User: Which surface of FwdE, a ferredoxin-type protein from Methanocaldococcus jannaschii, does this 90-residue minibinder cover?

Target: MPEHILSGIKAIVAMKLRRKGLLQKEIAKIIKSDRSIVSHYLSGRYPKEKILNVAKIIEEMPPQYGAKFIHSLTDNKELAKNLIKELYGIKLFWDENSCIACGSCLGCAALTLDNFTVGIDEDTCHLCASCIFRCPTNSLKFIKEE

Starting binder: SVKKAFKVLKRMLKFVKKGRGNGEMAINIVNQLEKYYEKYPKEMKKHKKDAKETLKDVEEYRDAMIKQGAPPELIDRMEKILIDILASHN

Computed backbone of the complex, before any changes:
């Protein structure tokens, strides 16, 4: 069941990447699928319409909920990160103007707190949204990436 | 910057006023304040107006912080730094 829904998300992301002009081998690398499976996604015949409709509902979710759900579908954190980035076009943002430096977001290897400043290591961050939910002042959020 | 530190303290005290604080938040903030003061004492001592305003707020919200789980000795540690800034002669 998680693999069926994951296929739906991969299919949507594959179609988005194709519209951006990426080659099937480049798409395969990003969604961590065989090139032949990418071809099936792009044909529009795979996965079944019911599964694709569930994935479209996930795409319409607020990104912090969608990201948490996508991480529940796979143990591959880099895959989840790639899918989240392409599905929502977002990055993790720290709003220094609302932060109270409480440290509730710590417990993630990507985040540091020093001199009243939260640092984000984007390479280590997998966009799991846990820090967003832990922040009592909503100072961590997903924002659109330019 | 020292000005940013006082802005964060002011926001934290507003959060306490709204009844949304907890003792763990206060521990982290006080630890950072002490660390920052140890590292930049001369710079912090230049901001007596901010220290006076912050100390006034800390005294006003002391009971609220205690009700929200902050140990009284933690509040005393924060006050000690602010008083030390005010007592300095730079």
């Amino acid at each position: 069941m998680p693999e069926h829904i994951l296929s739906g998300i991969k299919a949507i992301v594959a179609m988005k990447l194709r519209r951006k002009g990426l080659l099937q081998k480049e798409i395969a690398k990003i969604i961590k699928s065989d090139r032949s499976i990418v071809s099936h996604y792009l044909s529009g015949r795979y996965p079944k319409e019911k599964i694709l409709n569930v994935a479209k509902i996930i795409e319409e979710m607020p990104p912090q909920y969608g990201a948490k759900f996508i991480h529940s579908l796979t143990d591959n954190k880099e895959l989840a990160k790639n899918l989240i980035k392409e599905l929502y076009g977002i990055k993790l943002f720290w709003d220094e103007n609302s932060c109270i430096a409480c440290g509730s977001c710590l417990g993630c290897a990507a985040l540091t707190l020093d001199n009243f400043t939260v640092g984000i290591d984007e390479d280590t961050c997998h966009l799991c949204a846990s820090c967003i939910f832990r922040c009592p002042t909503n100072s961590l959020k997903f924002i659109k990436e330019e | 910057s020292v000005k940013k530190a006082f802005k964060v303290l002011k926001r934290m005290l507003k959060f306490v006023k709204k009844g949304r604080g907890n003792g763990e938040m206060a521990i982290n903030i006080v630890n950072q304040l002490e660390k920052y003061y140890e590292k930049y004492p001369k710079e912090m001592k230049k901001h007596k107006k901010d220290a006076k305003e912050t100390l006034k707020d800390v005294e006003e919200y002391r009971d609220a912080m205690i009700k929200q789980g902050a140990p009284p000795e933690l509040i005393d540690r924060m006050e000690k730094i602010l008083i030390d800034i005010l007592a300095s002669h730079n």

Model: Mostly loops. The binder's first helix lies against target residues Glu96 to Ile100, Phe116, Pro136 and Thr137. Its second helix meets Ala101, Cys102, Leu113 and Asn115 and shares Phe116 and Pro136. Here, residues numbered above 90 are the target's, and the rest are the binder's. All structures and binding effects are computed, with no experimental test behind them.

User: Does the Asn28Tyr mutant bind more tightly or more loosely than the starting design?

Model: More loosely, by prediction, so the starting design remains the current lead. Asn28, on the binder's second helix, hydrogen-bonds to the backbone of target Cys102. Tyrosine spreads over Cys102, Gly103, Leu106 and Leu113 but gives up that bond, which may be worth more than the extra packing.

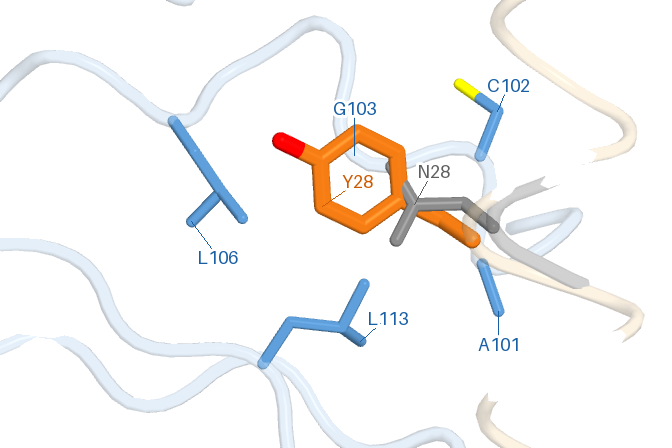
Asn28Tyr, with the old side chain gray, the new one orange, and target residues including Cys102, Gly103, Leu106 and Leu113 blue. Here and below, any dashes link polar atoms that lie close in one sampled model; the text follows the consensus of the predictions, so the two can differ.

User: How would you class Glu53Ile: stronger binder, weaker binder or no change?

Model: A stronger binder in the predictions, and it becomes the current lead. Neither side chain at this loop position has a steady target contact. Elsewhere, binder Ile29 and Leu33 settle against target Phe116, and Tyr36 trades packing on Asn115 for a hydrogen bond, so the benefit is presumably indirect.

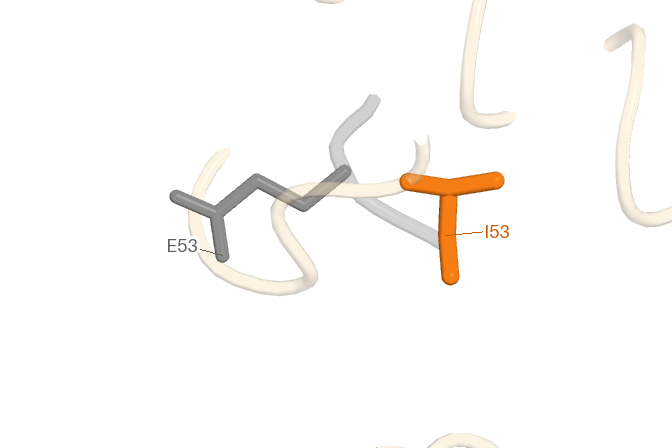
Glu53Ile, with no target residue near enough to show.

User: Is Lys4Thr likely to make the binder stickier?

Model: No, predicted binding is about unchanged, and the swap is left out. Lys4, on the first helix, forms a salt bridge with target Glu96 and a hydrogen bond to Thr117. Threonine only grazes Phe116, suggesting that lysine's polar links add little net benefit.

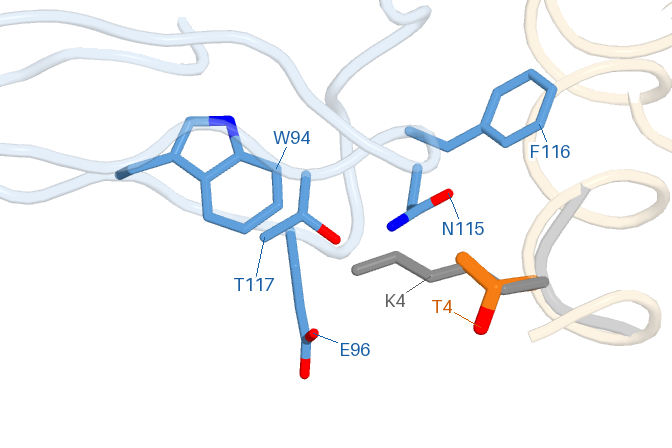
Lys4Thr beside target Glu96, Phe116 and Thr117.

User: Would you expect Ala5Tyr to help the binder engage?

Model: No, it is expected to hinder engagement severely, so alanine stays. Both side chains touch target Phe116 from the first helix, but with tyrosine, binder Val8 and Ile29 lose that ring and Arg11 loses its bond to the Glu96 backbone. The bulk probably crowds a close fit.

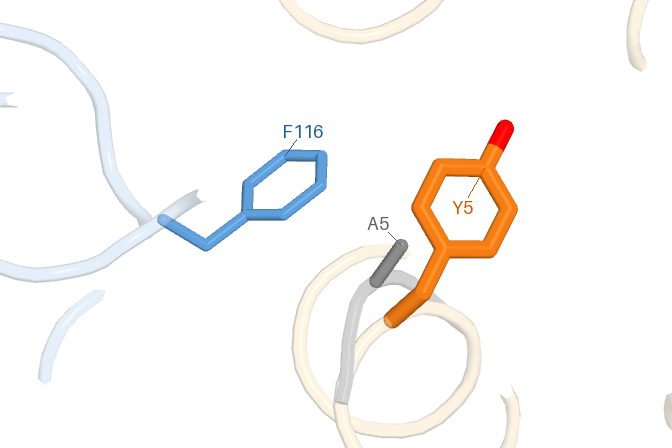
Ala5Tyr next to target Phe116.

User: With Lys4Arg and Ile83Lys together, does binding go down?

Model: No, modelled binding stays level, and the current lead stands. Arginine keeps the Glu96 salt bridge, rests against target Trp94 and Phe116, and bonds to the backbones of Glu96 and Phe116. Position 83, on the fifth helix, holds no target contact either way. Losses elsewhere, including binder Tyr36's bond to Asn115, may offset the gains.

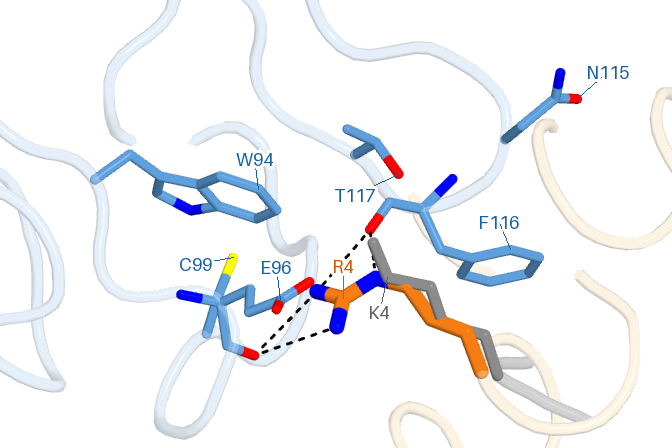
Lys4Arg among target Trp94, Glu96 and Phe116.

User: Is binding worse or better with Met44Phe?

Model: Far worse, as computed, so this mutant is set aside. Neither residue at this third-helix site steadily touches the target. Binder Ile29 shifts from Phe116 to Cys102 and Tyr36 loses its Asn115 bond, but other hydrogen bonds appear, and the contacts don't explain so large a drop.

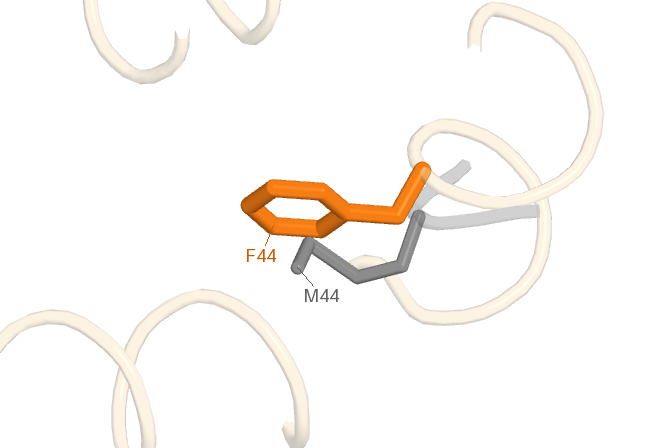
Met44Phe, with no target residue close enough to draw.

User: Does Phe15Met tighten or loosen the binder's hold?

Model: It is predicted to loosen it, so phenylalanine stays. From the first helix, the ring spans target Ile100, Pro136 and Thr137, whereas methionine retains only Thr137. A broad, rigid ring seems to bridge these two loops better than a flexible chain.

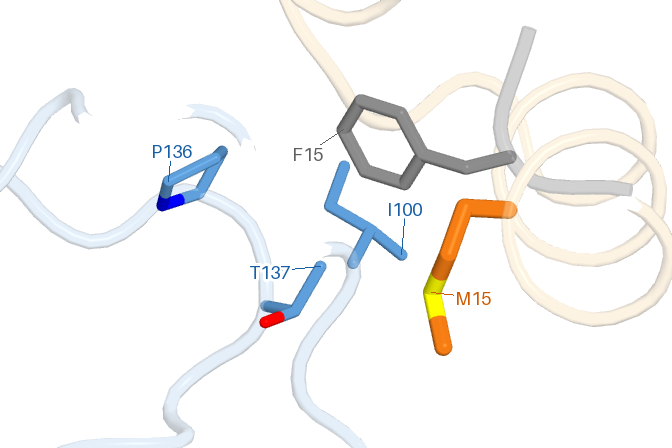
Phe15Met with target Ile100, Pro136 and Thr137.

User: Where does Leu33Met fall: stronger, weaker or no change?

Model: No real change is predicted, and leucine is kept. Both lean on target Phe116 from the second helix, so either hydrophobic chain appears adequate, although binder Tyr36 loses its bond to Asn115 in the mutant.

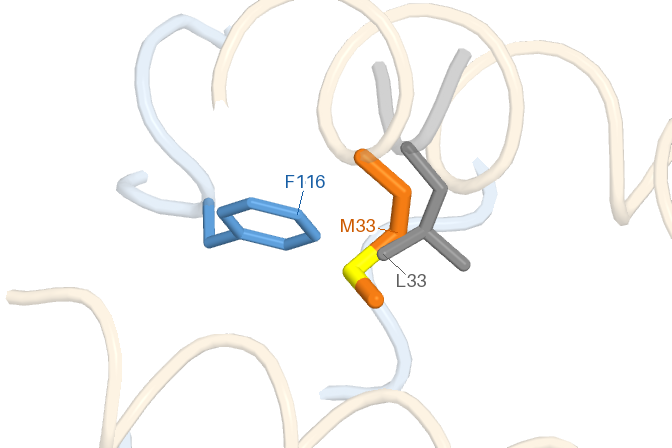
Leu33Met beside target Phe116.

User: Would Arg11Met make it stickier?

Model: No, the prediction is less sticky, so arginine remains. Arg11, on the first helix, hydrogen-bonds to the target backbone at Glu96, Asn97 and Cys99. Methionine merely brushes that loop, and binder Lys4 loses its salt bridge too. The loop's backbone carbonyls probably need hydrogen-bond donors, which methionine's side chain lacks.

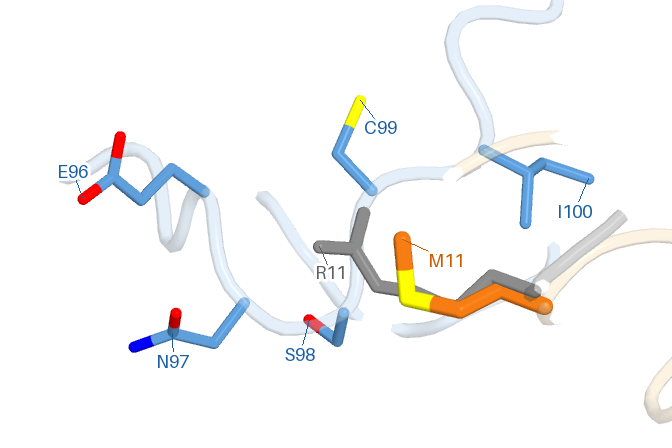
Arg11Met along target residues Glu96 to Ile100.

User: Should Ser1Gln with Tyr36Val help engagement?

Model: No, the pair is expected to hinder it, and neither is kept. At the binder's tip, glutamine adds a hydrogen bond to target Asn115, where serine had no stable contact. On the second helix, Tyr36 bonds to Asn115 and presses on Phe116, while valine hardly reaches either. Binder Ile29 and Leu33 also leave Phe116. Uncovering that ring may be the cost, but the two swaps cannot be separated.

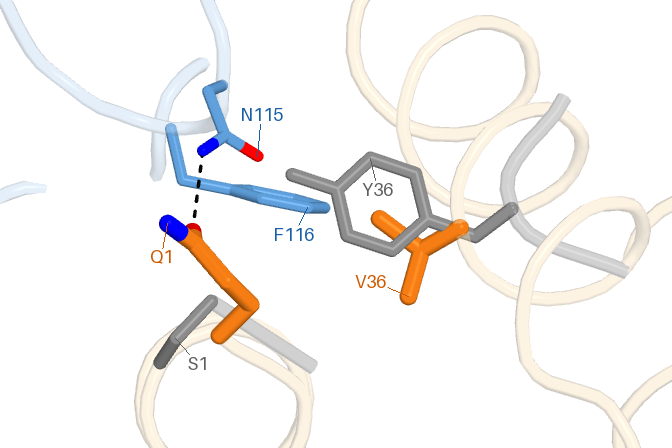
Tyr36Val and Ser1Gln with target Asn115 and Phe116.

User: Does binding drop after Lys4Arg plus Glu60Asp?

Model: No, predicted binding rises slightly, and both swaps enter the current lead. Arginine again keeps the salt bridge and replaces lysine's Thr117 bond with packing on Trp94, Glu96 and Phe116 and backbone bonds to the latter two. Position 60, on the fourth helix, makes no lasting target contact before or after. Arginine is a plausible contributor, though this pair doesn't isolate it.

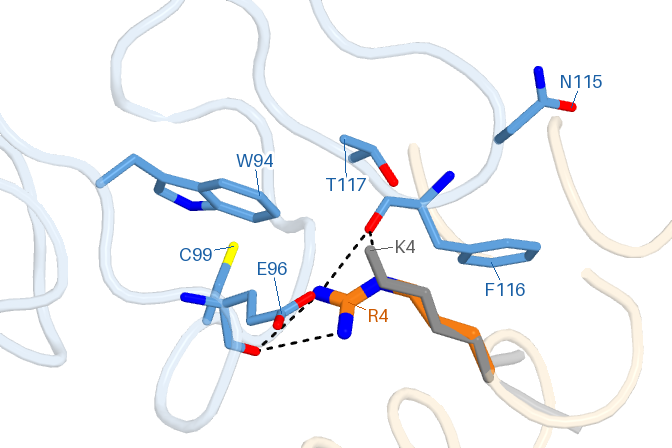
Lys4Arg near target Trp94, Glu96, Phe116 and Thr117.

User: Worse or better with Met12Phe and Ile83Lys?

Model: Better, according to the predictions, and this mutant takes over as the current lead. Met12, on the first helix, only skims target Ile100, whereas phenylalanine packs against it. Binder Arg20 and Gln32 also gain bonds to the backbones of Pro136 and Ala101, respectively. Position 83 stays out of contact. Covering hydrophobic Ile100 could explain the gain, but the credit belongs to the pair.

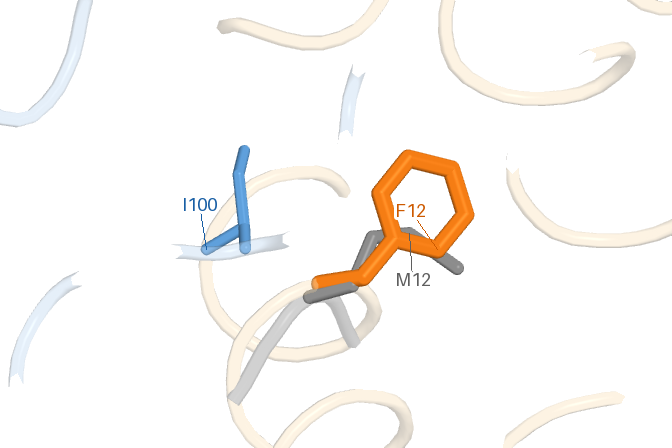
Met12Phe next to target Ile100.

User: Does the Val8Ile mutant bind more tightly or more loosely than the current lead?

Model: Much more loosely, as modelled, so valine stays. Val8, on the first helix, nestles among target Ile100, Ala101 and Phe116. Isoleucine loses Ala101, and binder Arg4 loses its Trp94 packing and its bond to the Glu96 backbone. The site appears too snug for even one more carbon.

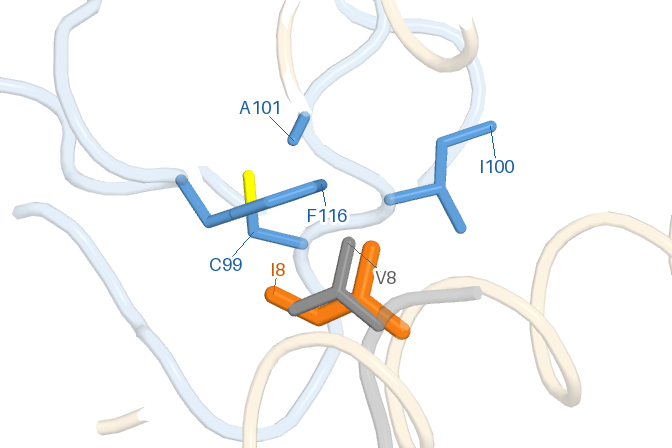
Val8Ile among target Ile100, Ala101 and Phe116.

User: Is the reversal Arg4Lys stronger, weaker or no change?

Model: Weaker, by prediction, so arginine is retained. Lysine preserves the Glu96 salt bridge but lacks the Trp94 packing and the backbone bonds. This isolates position 4. Since threonine earlier matched lysine, arginine's advantage probably lies in those extra contacts more than in charge.

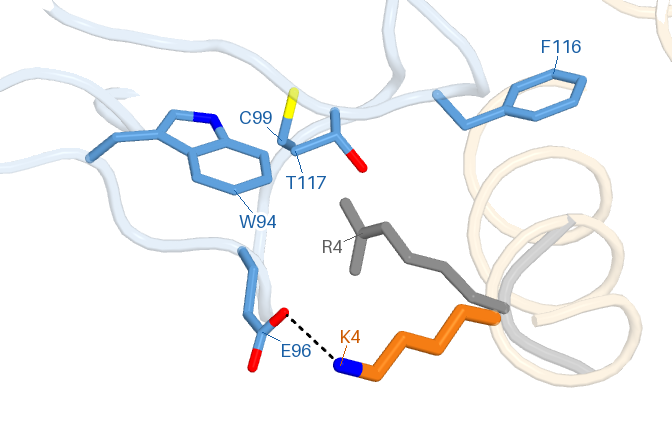
Arg4Lys beside target Trp94, Glu96 and Phe116.

User: Is Tyr36Leu likely to be stickier?

Model: Yes, slightly stickier in the predictions, and it joins the current lead. Tyrosine lies against target Asn115 and Phe116. Leucine touches them only lightly, but binder Leu33 regains Phe116. Leucine may let its neighbor settle there, whereas the valine-containing mutant lost that same contact.

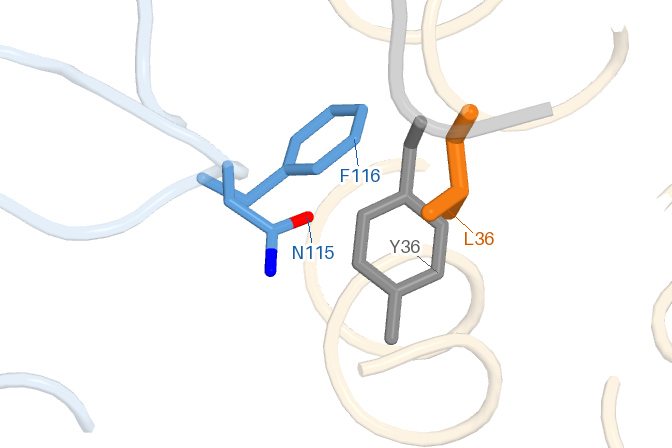
Tyr36Leu with target Asn115 and Phe116.

User: Would Arg11Ile help the binder engage?

Model: No, it is expected to hinder engagement greatly, and it is dropped. Isoleucine packs against target Ile100 but forfeits arginine's backbone bonds. Binder Arg4 also loses its salt bridge, and Phe12 slips off Ile100. As with methionine, a nonpolar chain seems a poor substitute for hydrogen-bond donors.

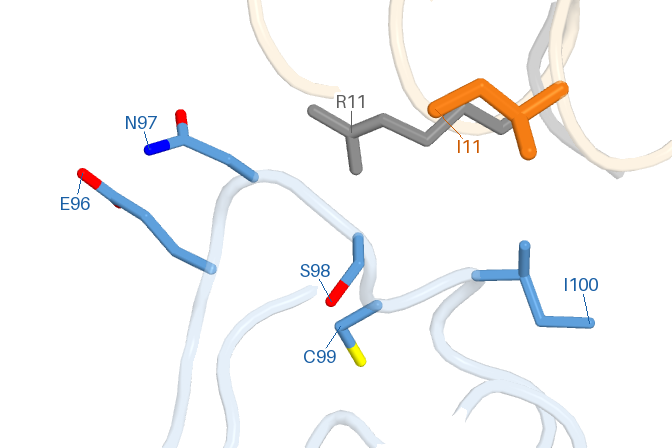
Arg11Ile alongside target residues Glu96 to Ile100.

User: Does binding go down with Ile29Val, Met44Phe and Tyr61Phe combined?

Model: No, computed binding edges up, and all three are carried forward. On the second helix, Ile29 rests on target Ala101, while the smaller valine just brushes that area. Binder Leu36 now packs against Phe116. Position 44 and fourth-helix position 61 have no steady target contact in either form. Met44Phe fared far worse alone in an earlier lead, so other swaps may accommodate it, but none can be credited individually.

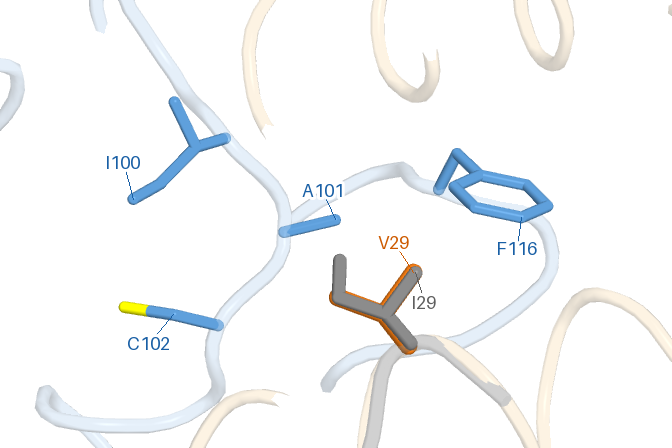
Ile29Val near target Ile100, Ala101, Cys102 and Phe116.

User: Which design is best overall?

Model: That last mutant, which is predicted to bind far better than the start and has a confidently modelled interface. It carries Lys4Arg, Met12Phe, Ile29Val, Tyr36Leu, Met44Phe, Glu53Ile, Glu60Asp, Tyr61Phe and Ile83Lys.

Final binder: SVKRAFKVLKRFLKFVKKGRGNGEMAINVVNQLEKLYEKYPKEFKKHKKDAKITLKDVEDFRDAMIKQGAPPELIDRMEKILKDILASHN

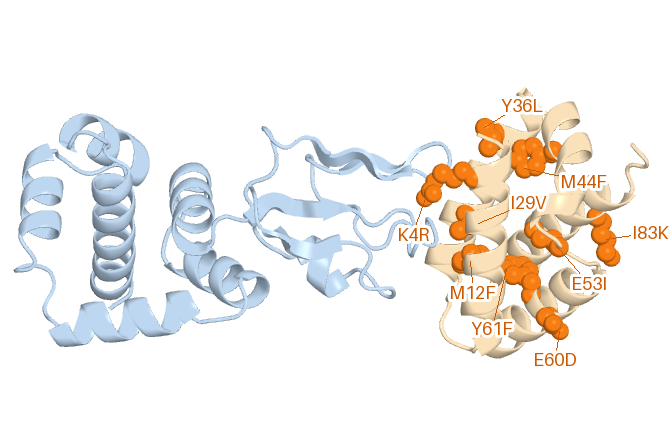
The final complex, with the target pale blue, the binder pale orange and side chains that differ from the start as orange spheres.

User: What does this target want from a binder?

Model: The predictions favor closely fitted hydrophobic cover for target Ile100 and Phe116. On the binder, that means small Ala5 and Val8, aromatic Phe15 and probably Phe12, leucine or methionine at 33, and leucine at 36.

They also favor hydrogen bonds to the target's loop backbones: Arg4 to Glu96 and Phe116, Arg11 to Glu96, Asn97 and Cys99, and Asn28 to Cys102. Binder Arg20 and Gln32 add similar bonds, Met25 covers Cys102 and Pro136, and Lys35 pairs with Asp114, though no mutant tests those four.

They disfavor extra bulk at 5 or 8, nonpolar chains at 11, methionine at 15 and tyrosine at 28. Swaps away from the interface can shift predicted binding either way, so each needs judging in the design that carries it.